Researcher: The target is a polyketide cyclase/dehydrase from Actinomycetes: MTLSATGAAHPDMVWQRYADVDRWATWSPQIKAVHSVGRRLGPGLSGTVQGLGGVRAAFVVEAVDHDRRTWTWRVRLGRIRIRLHHEVRPQGRGSTTSLKMHGPRLVLLAYAPLARLALHRLVQP

The starting nanobody, numbered sequentially along its chain, is: QLQLVESGGGLVQAGGSMRLSCAASRNIADDIVGWHRQAPGKQRELVAKIEGTKTFSADSVKGRFTISRDNTKNTVYLQMNSLKVEDTAVYYCAAVDEDDARLYWGQGTQVTVSS

Computed backbone of the complex, before any changes:
């Protein structure tokens, strides 16, 4: 499943919102807190996210390419495993960011509205 | 719930070697386990990490420190060679428990490298 959003935020701004783990709660409506062994996105970065309603998930960052502004991570919520690939591209004076998700079909469908809102927030100035 | 206990720290001369152990209260073969350190007045930093067979080491210790795991003893090791005074810190073990989605820390073990 692939989602995207386009907005006026500069690609460097969108990338910093991804790369700074402490900022995830400011644009992702489903994330209340992040508990991570480090603050900056990098291969092997691991930790947990706490969502609304007491939901908790473990995560591992698999790959980061700062030059291409891409990154891949996996998230585990009990038996549910989701792999996510993000990209930021220039679009006019702003950016398009995309999210490719791999996981159980019904889980991705249920999550997609929150993910779309998060992508929309990421690209706002 | 996961408990982590570090051991093996102490005083060592520069150029020397030391091995730290992180003993876990359960099997951690599938957990993400790392060593971190905090020198006085500095922020805690990642030193080395192991997940399955994949390992990572920070640039400051690459080639000198090696992380390994013995799943039969529920223990993760940090082999520290060619120690420098700059390696003086409290060393902490950390693990991500994927079953309860929590990050756990040990109490730390002091490593002091004298010149």
């Amino acid at each position: 499943m692939t989602l995207s959003a386009t907005g006026a935020a500069h690609p460097d701004m969108v990338w910093q919102r991804y790369a700074d783990v402490d900022r995830w709660a400011t644009w992702s409506p489903q994330i209340k807190a992040v508990h991570s062994v480090g603050r900056r996105l990098g291969p092997g970065l691991s930790g947990t996210v706490q969502g609304l309603g007491g939901v908790r998930a473990a995560f591992v960052v698999e790959a980061v390419d700062h030059d291409r502004r891409t990154w891949t991570w996996r998230v585990r919520l009990g038996r549910i495993r989701i792999r996510l690939h993000h990209e930021v591209r220039p679009q006019g004076r702003g950016s398009t960011t995309s999210l490719k998700m791999h996981g159980p079909r019904l889980v991705l469908l249920a999550y997609a509205p929150l993910a779309r809102l998060a992508l929309h927030r990421l690209v706002q100035p | 719930q996961l408990q982590l206990v570090e051991s093996g720290g102490g005083l060592v001369q520069a150029g020397g070697s030391m091995r730290l152990s992180c003993a876990a209260s359960r099997n951690i073969a599938d957990d993400i386990v790392g060593w971190h350190r905090q020198a006085p007045g500095k922020q805690r930093e990642l030193v080395a990490k192991i997940e399955g067979t994949k390992t990572f080491s920070a640039d400051s210790v690459k080639g000198r420190f090696t992380i390994s795991r013995d799943n039969t003893k529920n223990t993760v090791y940090l082999q520290m060679n060619s120690l420098k005074v700059e390696d003086t810190a409290v060393y902490y073990c950390a693990a991500v428990d994927e079953d309860d989605a929590r990050l756990y820390w040990g109490q730390g073990t002091q490593v002091t490298v004298s010149s």

Modeller: All structures and binding changes here come from computed predictions of each variant's interface, not from measurement.

Researcher: The first trial is p.Asp100Ile in the binder's CDR3, where aspartate only grazes target Arg56. Does the variant still hold onto the target as well as before?

Modeller: Yes, and it is predicted to hold even better, so it becomes the parent for further edits. Isoleucine also just grazes Arg56, but binder Ala101 gains contact with target Ala58, and binder Leu103 with target His35. The benefit may come from how the loop settles.

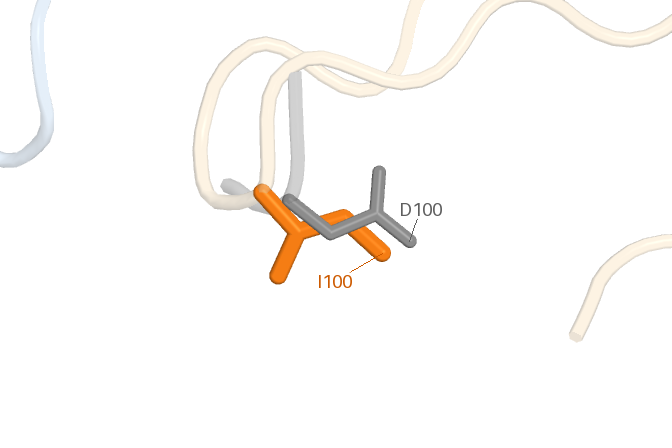
The p.Asp100Ile site, with the old side chain gray and the new one orange; target residues, blue in close-ups, are too distant to appear. Here and below, any dashes link polar atoms that lie close in one sampled model; the discussion ignores those that don't recur across predictions.

Researcher: In CDR2, Glu51 forms a salt bridge with target Arg74. Is p.Glu51Asp deleterious to binding?

Modeller: Yes, it is predicted to be deleterious, so Glu51 stays. Aspartate hardly reaches Arg74. It keeps the charge but is one carbon shorter, probably too short for the bridge.

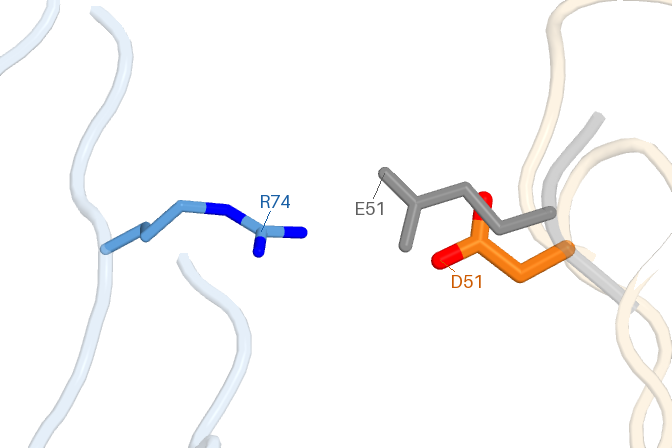
The p.Glu51Asp edit beside target Arg74.

Researcher: Val96 in CDR3 lightly touches target Ser46, Gly47, Thr48 and Ala58. Is p.Val96Phe predicted to bind more strongly?

Modeller: No, it appears to bind far more weakly and is dropped. The variant cannot be placed reliably, so I can only suggest that the ring is hard to accommodate against these target strands.

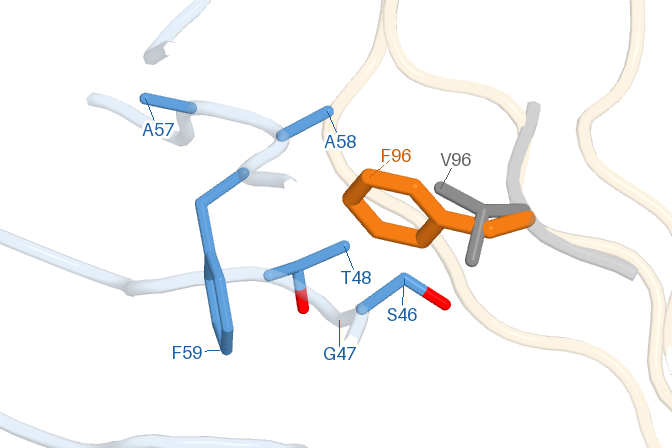
The p.Val96Phe variant laid onto the parent's pose, near target Ser46 to Thr48 and Ala57 to Phe59.

Researcher: With p.Val96Thr at that same lightly touching position, does the binder hold on as well as the parent?

Modeller: No, it is predicted to hold far less well, and valine stays. No dependable binding arrangement emerges. Threonine has nearly valine's shape, so the likely trouble is a hydroxyl replacing a methyl group.

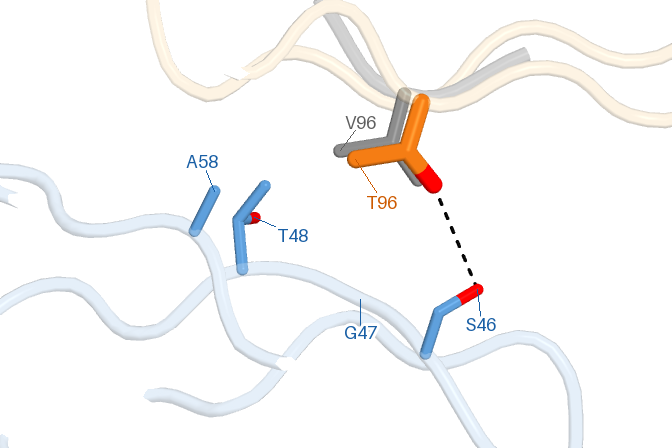
The p.Val96Thr edit with target Ser46, Gly47, Thr48 and Ala58.

Researcher: Is p.Val96Pro, facing those same target residues, deleterious?

Modeller: Yes, severely so in the prediction, and the parent stands. Its placement is too uncertain to read contacts from. Proline lacks an amide hydrogen and restricts the backbone, which may distort the base of CDR3.

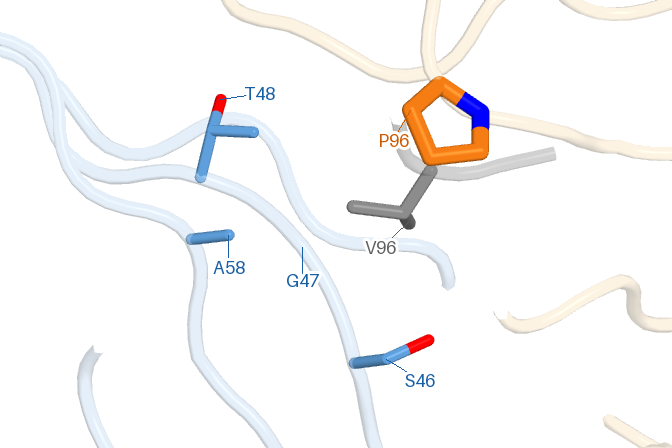
The p.Val96Pro variant laid onto the parent's pose, with target Ser46, Gly47, Thr48 and Ala58.

Researcher: Leu103 in CDR3 rests against target His35, Ser36 and Val37. Is p.Leu103Ile predicted to bind more strongly?

Modeller: No, it appears to bind more weakly and is set aside. Isoleucine keeps those contacts and adds target Gly47. Binder Ala101 meets target Thr48, while binder Arg102 leaves target Arg56. Branching nearer the backbone may nudge the loop, though the contacts don't clearly explain the loss.

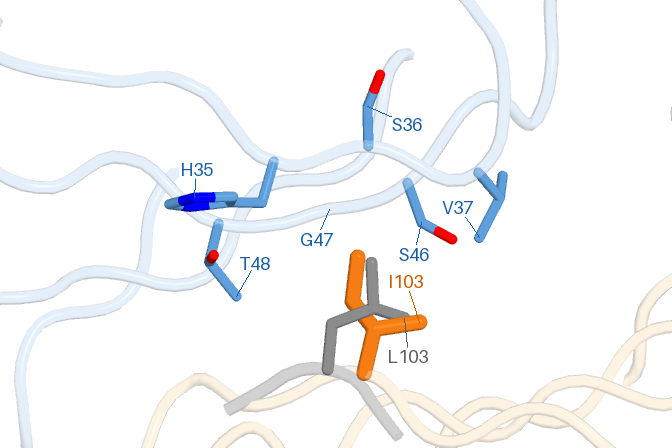
The p.Leu103Ile edit with target His35 to Val37 and Ser46 to Thr48.

Researcher: Lys49 in CDR2 lies against target Gly44. Does p.Lys49Asn hold on as well?

Modeller: Yes, its predicted hold is better, and it becomes the parent. Asparagine hydrogen-bonds to the backbone of Gly44, and binder Val96 settles against target Gly47. Glycine leaves its backbone accessible, which plausibly suits a short amide better than a long, charged chain.

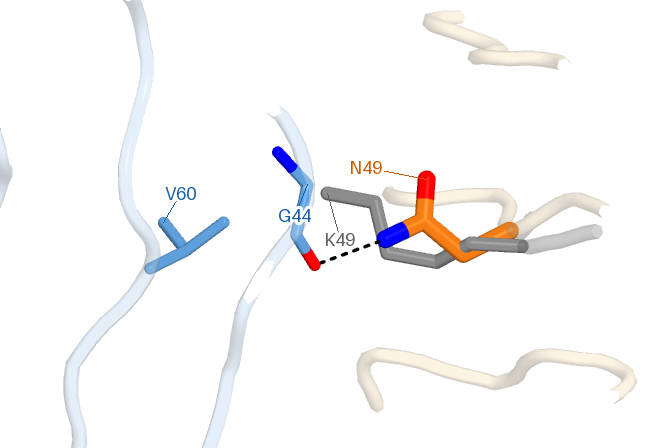
The p.Lys49Asn edit with target Gly44 and Val60.

Researcher: Thr53 in CDR2 has no consistent contact with the target. Is p.Thr53Asp deleterious?

Modeller: No, it is predicted to be about neutral and is not carried forward. Aspartate finds no lasting partner either, which probably explains why the added charge matters little.

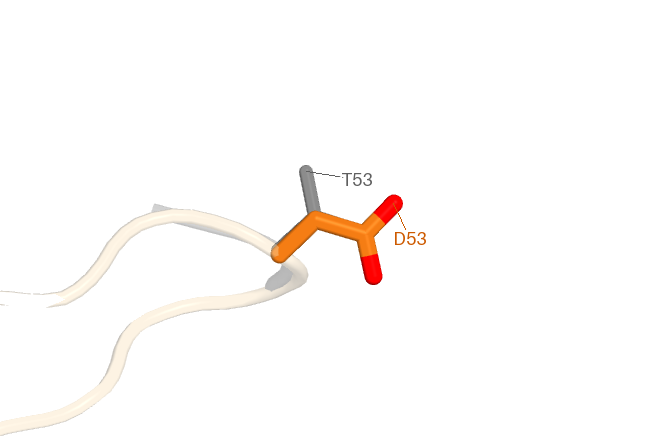
The p.Thr53Asp edit, with no target residue near enough to draw.

Researcher: Binder Val96 now sits against target Ser46 and Gly47. Is p.Val96Tyr predicted to bind more strongly?

Modeller: No, it appears weaker, so valine remains. Tyrosine keeps both contacts, reaches target Val60 and hydrogen-bonds to the backbone of Gly47. However, binder Asn49 switches its backbone partner from target Gly44 to Pro43, and binder Leu46 loses Gly44. Binder Glu98 trades target Ala58 for Val60 and a salt bridge to Arg74. Fitting the ring seems to cost more than it returns.

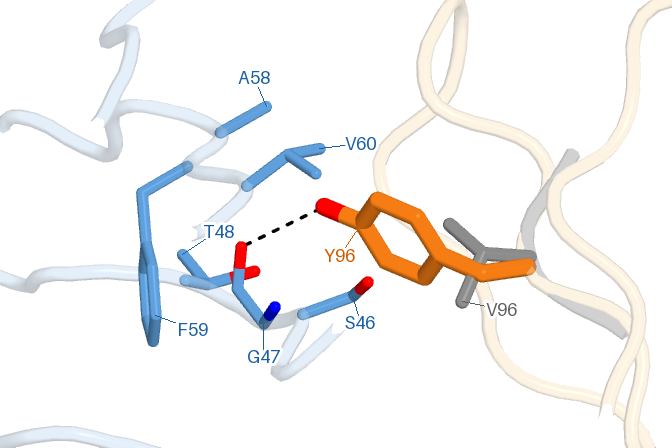
The p.Val96Tyr edit, with the parent laid onto the new pose, near target Ser46 to Thr48 and Ala58 to Val60.

Researcher: With p.Leu103Pro replacing the leucine against target His35, Ser36 and Val37, does the binder hold on as well?

Modeller: Yes, and better in the prediction, making this the parent. Proline keeps those contacts while the binder shifts. Target Arg76 gains a hydrogen bond from binder Asp30's backbone and a salt bridge with binder Glu51, and binder Lys54 meets target Arg74. In exchange, binder Glu98 loses its packing against target Ala58 and Arg76, and binder Asp99 its bridge to Arg76. Proline's rigidity may favor an orientation that engages CDR1 and CDR2 better.

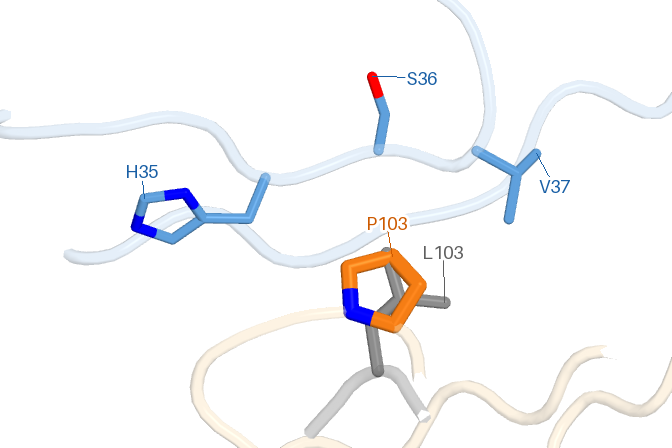
The p.Leu103Pro edit with target His35, Ser36 and Val37.

Researcher: Phe56 in CDR2 covers target Pro43 and Gly44. Is p.Phe56Thr deleterious?

Modeller: Yes, predicted binding falls, and Phe56 stays. Threonine touches the same pair, while binder Asn49 and Glu98 gain packing against target Gly44 and Ala58, respectively. A broad aromatic face probably covers proline and glycine better than a small polar group does.

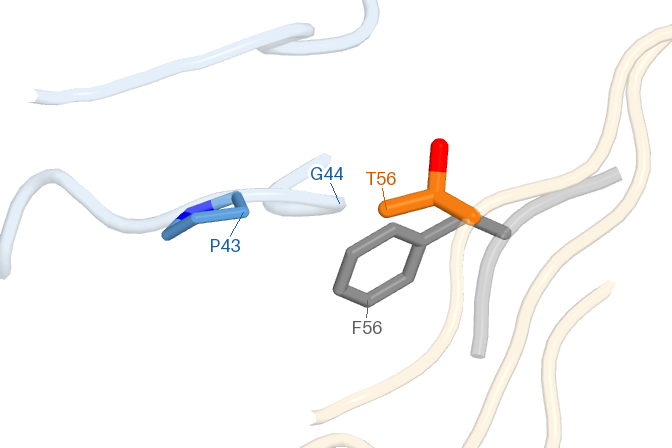
The p.Phe56Thr edit with target Pro43 and Gly44.

Researcher: Ile32 in CDR1 nestles against target Val60 and Arg76. Is p.Ile32Leu predicted to bind more strongly?

Modeller: No, it appears to bind far more weakly and is dropped. There is no trustworthy complex to inspect. Both residues are nonpolar and equal in size, so the position of the branch presumably matters.

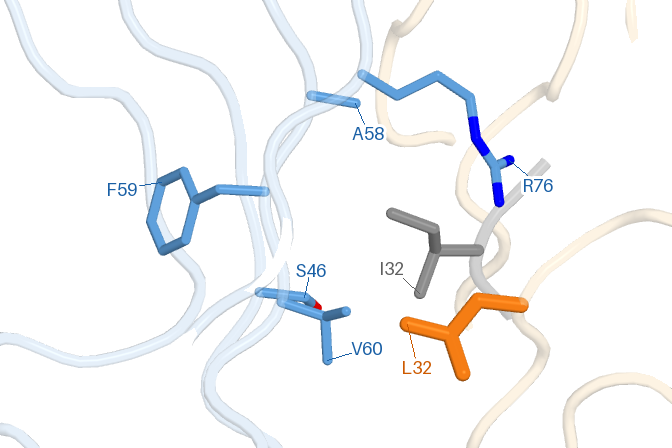
The p.Ile32Leu edit with target Ser46, Ala58, Phe59, Val60 and Arg76.

Researcher: Asp99 in CDR3 now just brushes target Arg56. Does p.Asp99Thr hold on as well?

Modeller: Yes, about as well by prediction, and the parent is unchanged. Threonine brushes Arg56 too. Binder Asp97 loses its salt bridge to target Arg76, suggesting that neither this bridge nor the charge at position 99 is essential.

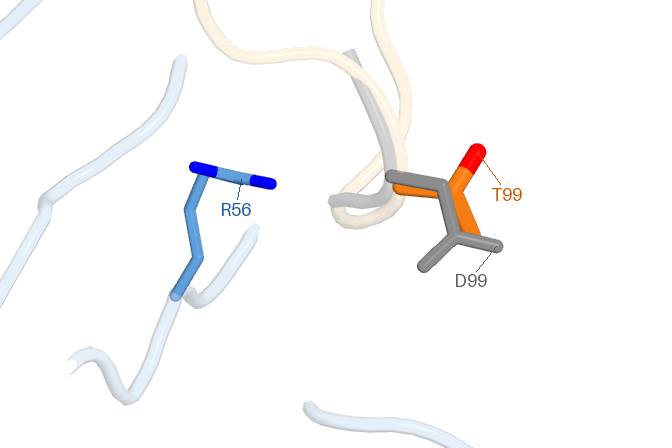
The p.Asp99Thr edit beside target Arg56.

Researcher: Binder Asn49 hydrogen-bonds to the backbone of target Gly44. Is the reversion p.Asn49Lys deleterious?

Modeller: Yes, it is predicted to be strongly deleterious, so asparagine stays. The variant has no convincing placement. This agrees with the earlier comparison at this position and suggests that the short amide's hydrogen bond helps anchor the binder.

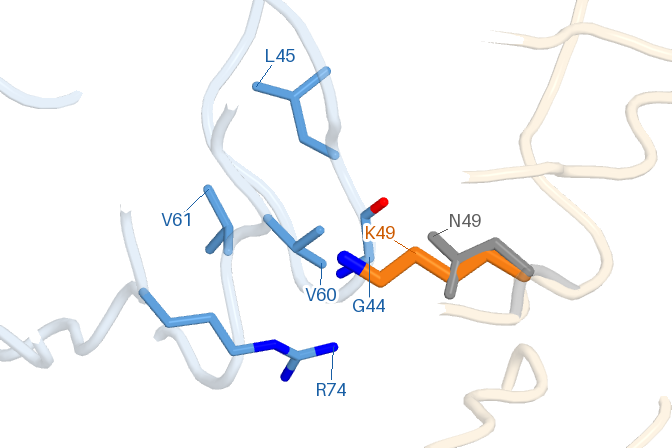
The p.Asn49Lys variant laid onto the parent's pose, with target Gly44, Leu45, Val60, Val61 and Arg74.

Researcher: Arg102 in CDR3 leans on target His35 and hydrogen-bonds to it. Is p.Arg102Leu predicted to bind more strongly?

Modeller: No, it appears much weaker and is not kept. Leucine still touches His35, but the hydrogen bond goes, as does the one from binder Ala101's backbone to target Thr48. Binder Ile32 gains target Phe59, and binder Asp99's backbone bonds to target Arg56, apparently too little to compensate.

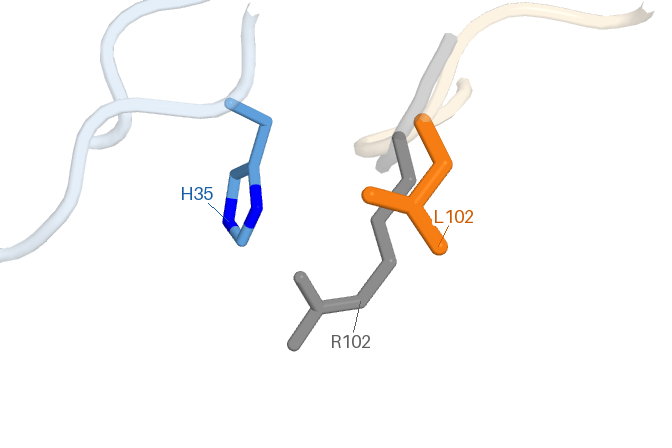
The p.Arg102Leu edit beside target His35.

Researcher: With p.Asp99Pro, where the binder's aspartate only skims target Arg56, does it hold on as well?

Modeller: No, its predicted hold is far poorer, and Asp99 stays. Proline also skims Arg56, but neighboring binder Glu98 loses its backbone hydrogen bond to that arginine. Since threonine is tolerated, backbone restriction is a likelier cause than lost charge.

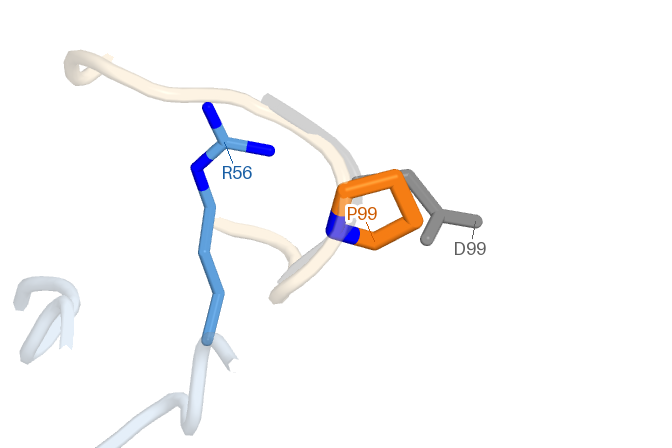
The p.Asp99Pro edit beside target Arg56.

Researcher: In the present parent, Val96 rests on target Ser46 and Gly47. Is p.Val96Thr deleterious here?

Modeller: Yes, predicted binding is weaker, though the drop is smaller than in the earlier parent. Threonine keeps Gly47 but loses Ser46, again suggesting a preference for a compact nonpolar group. Valine is retained.

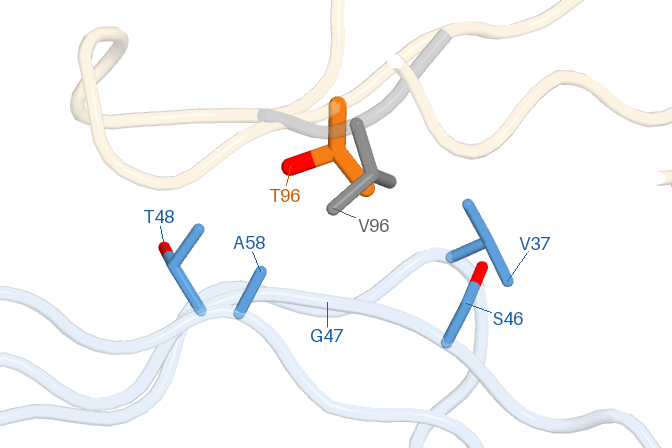
The p.Val96Thr edit with target Val37, Ser46, Gly47, Thr48 and Ala58.

Researcher: Which design is best overall?

Modeller: The p.Lys49Asn/p.Asp100Ile/p.Leu103Pro variant, which has a confidently modelled interface and is predicted to bind far better than the start: QLQLVESGGGLVQAGGSMRLSCAASRNIADDIVGWHRQAPGKQRELVANIEGTKTFSADSVKGRFTISRDNTKNTVYLQMNSLKVEDTAVYYCAAVDEDIARPYWGQGTQVTVSS

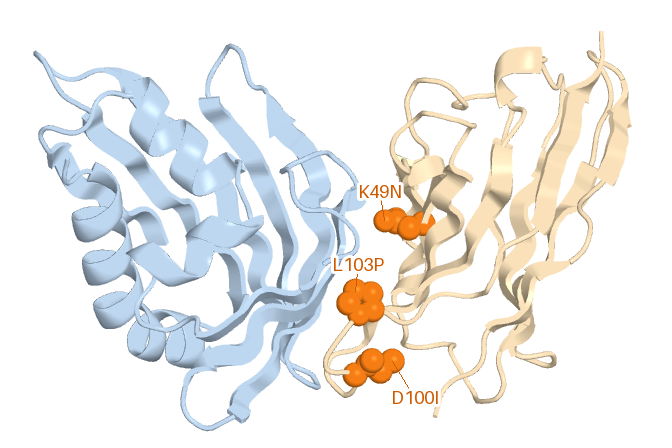
The whole final complex, with the target pale blue, the binder pale orange and side chains that differ from the start as orange spheres.

Researcher: What does this target want from a binder?

Modeller: The predictions favor closely fitted nonpolar side chains: binder Ile32 against target Val60 and Arg76, binder Val96 against target Ser46 and Gly47, and aromatic binder Phe56 over target Pro43 and Gly44.

They also favor polar groups with suitable reach. Binder Asn49 bonds to the backbone of target Gly44, binder Arg102 to target His35, and binder Glu51 bridges target Arg74 and Arg76. In CDR3, Pro103 and Ile100 seem to help by positioning the loop, whose backbone bonds to target Arg56 and Thr48.

On the binder, the predictions argue against shortening Glu51, shrinking Phe56, restoring Lys49, or putting leucine at 32 or 102. They also disfavor rings or threonine at 96, isoleucine at 103, and proline at 99, even though that position hardly meets the target.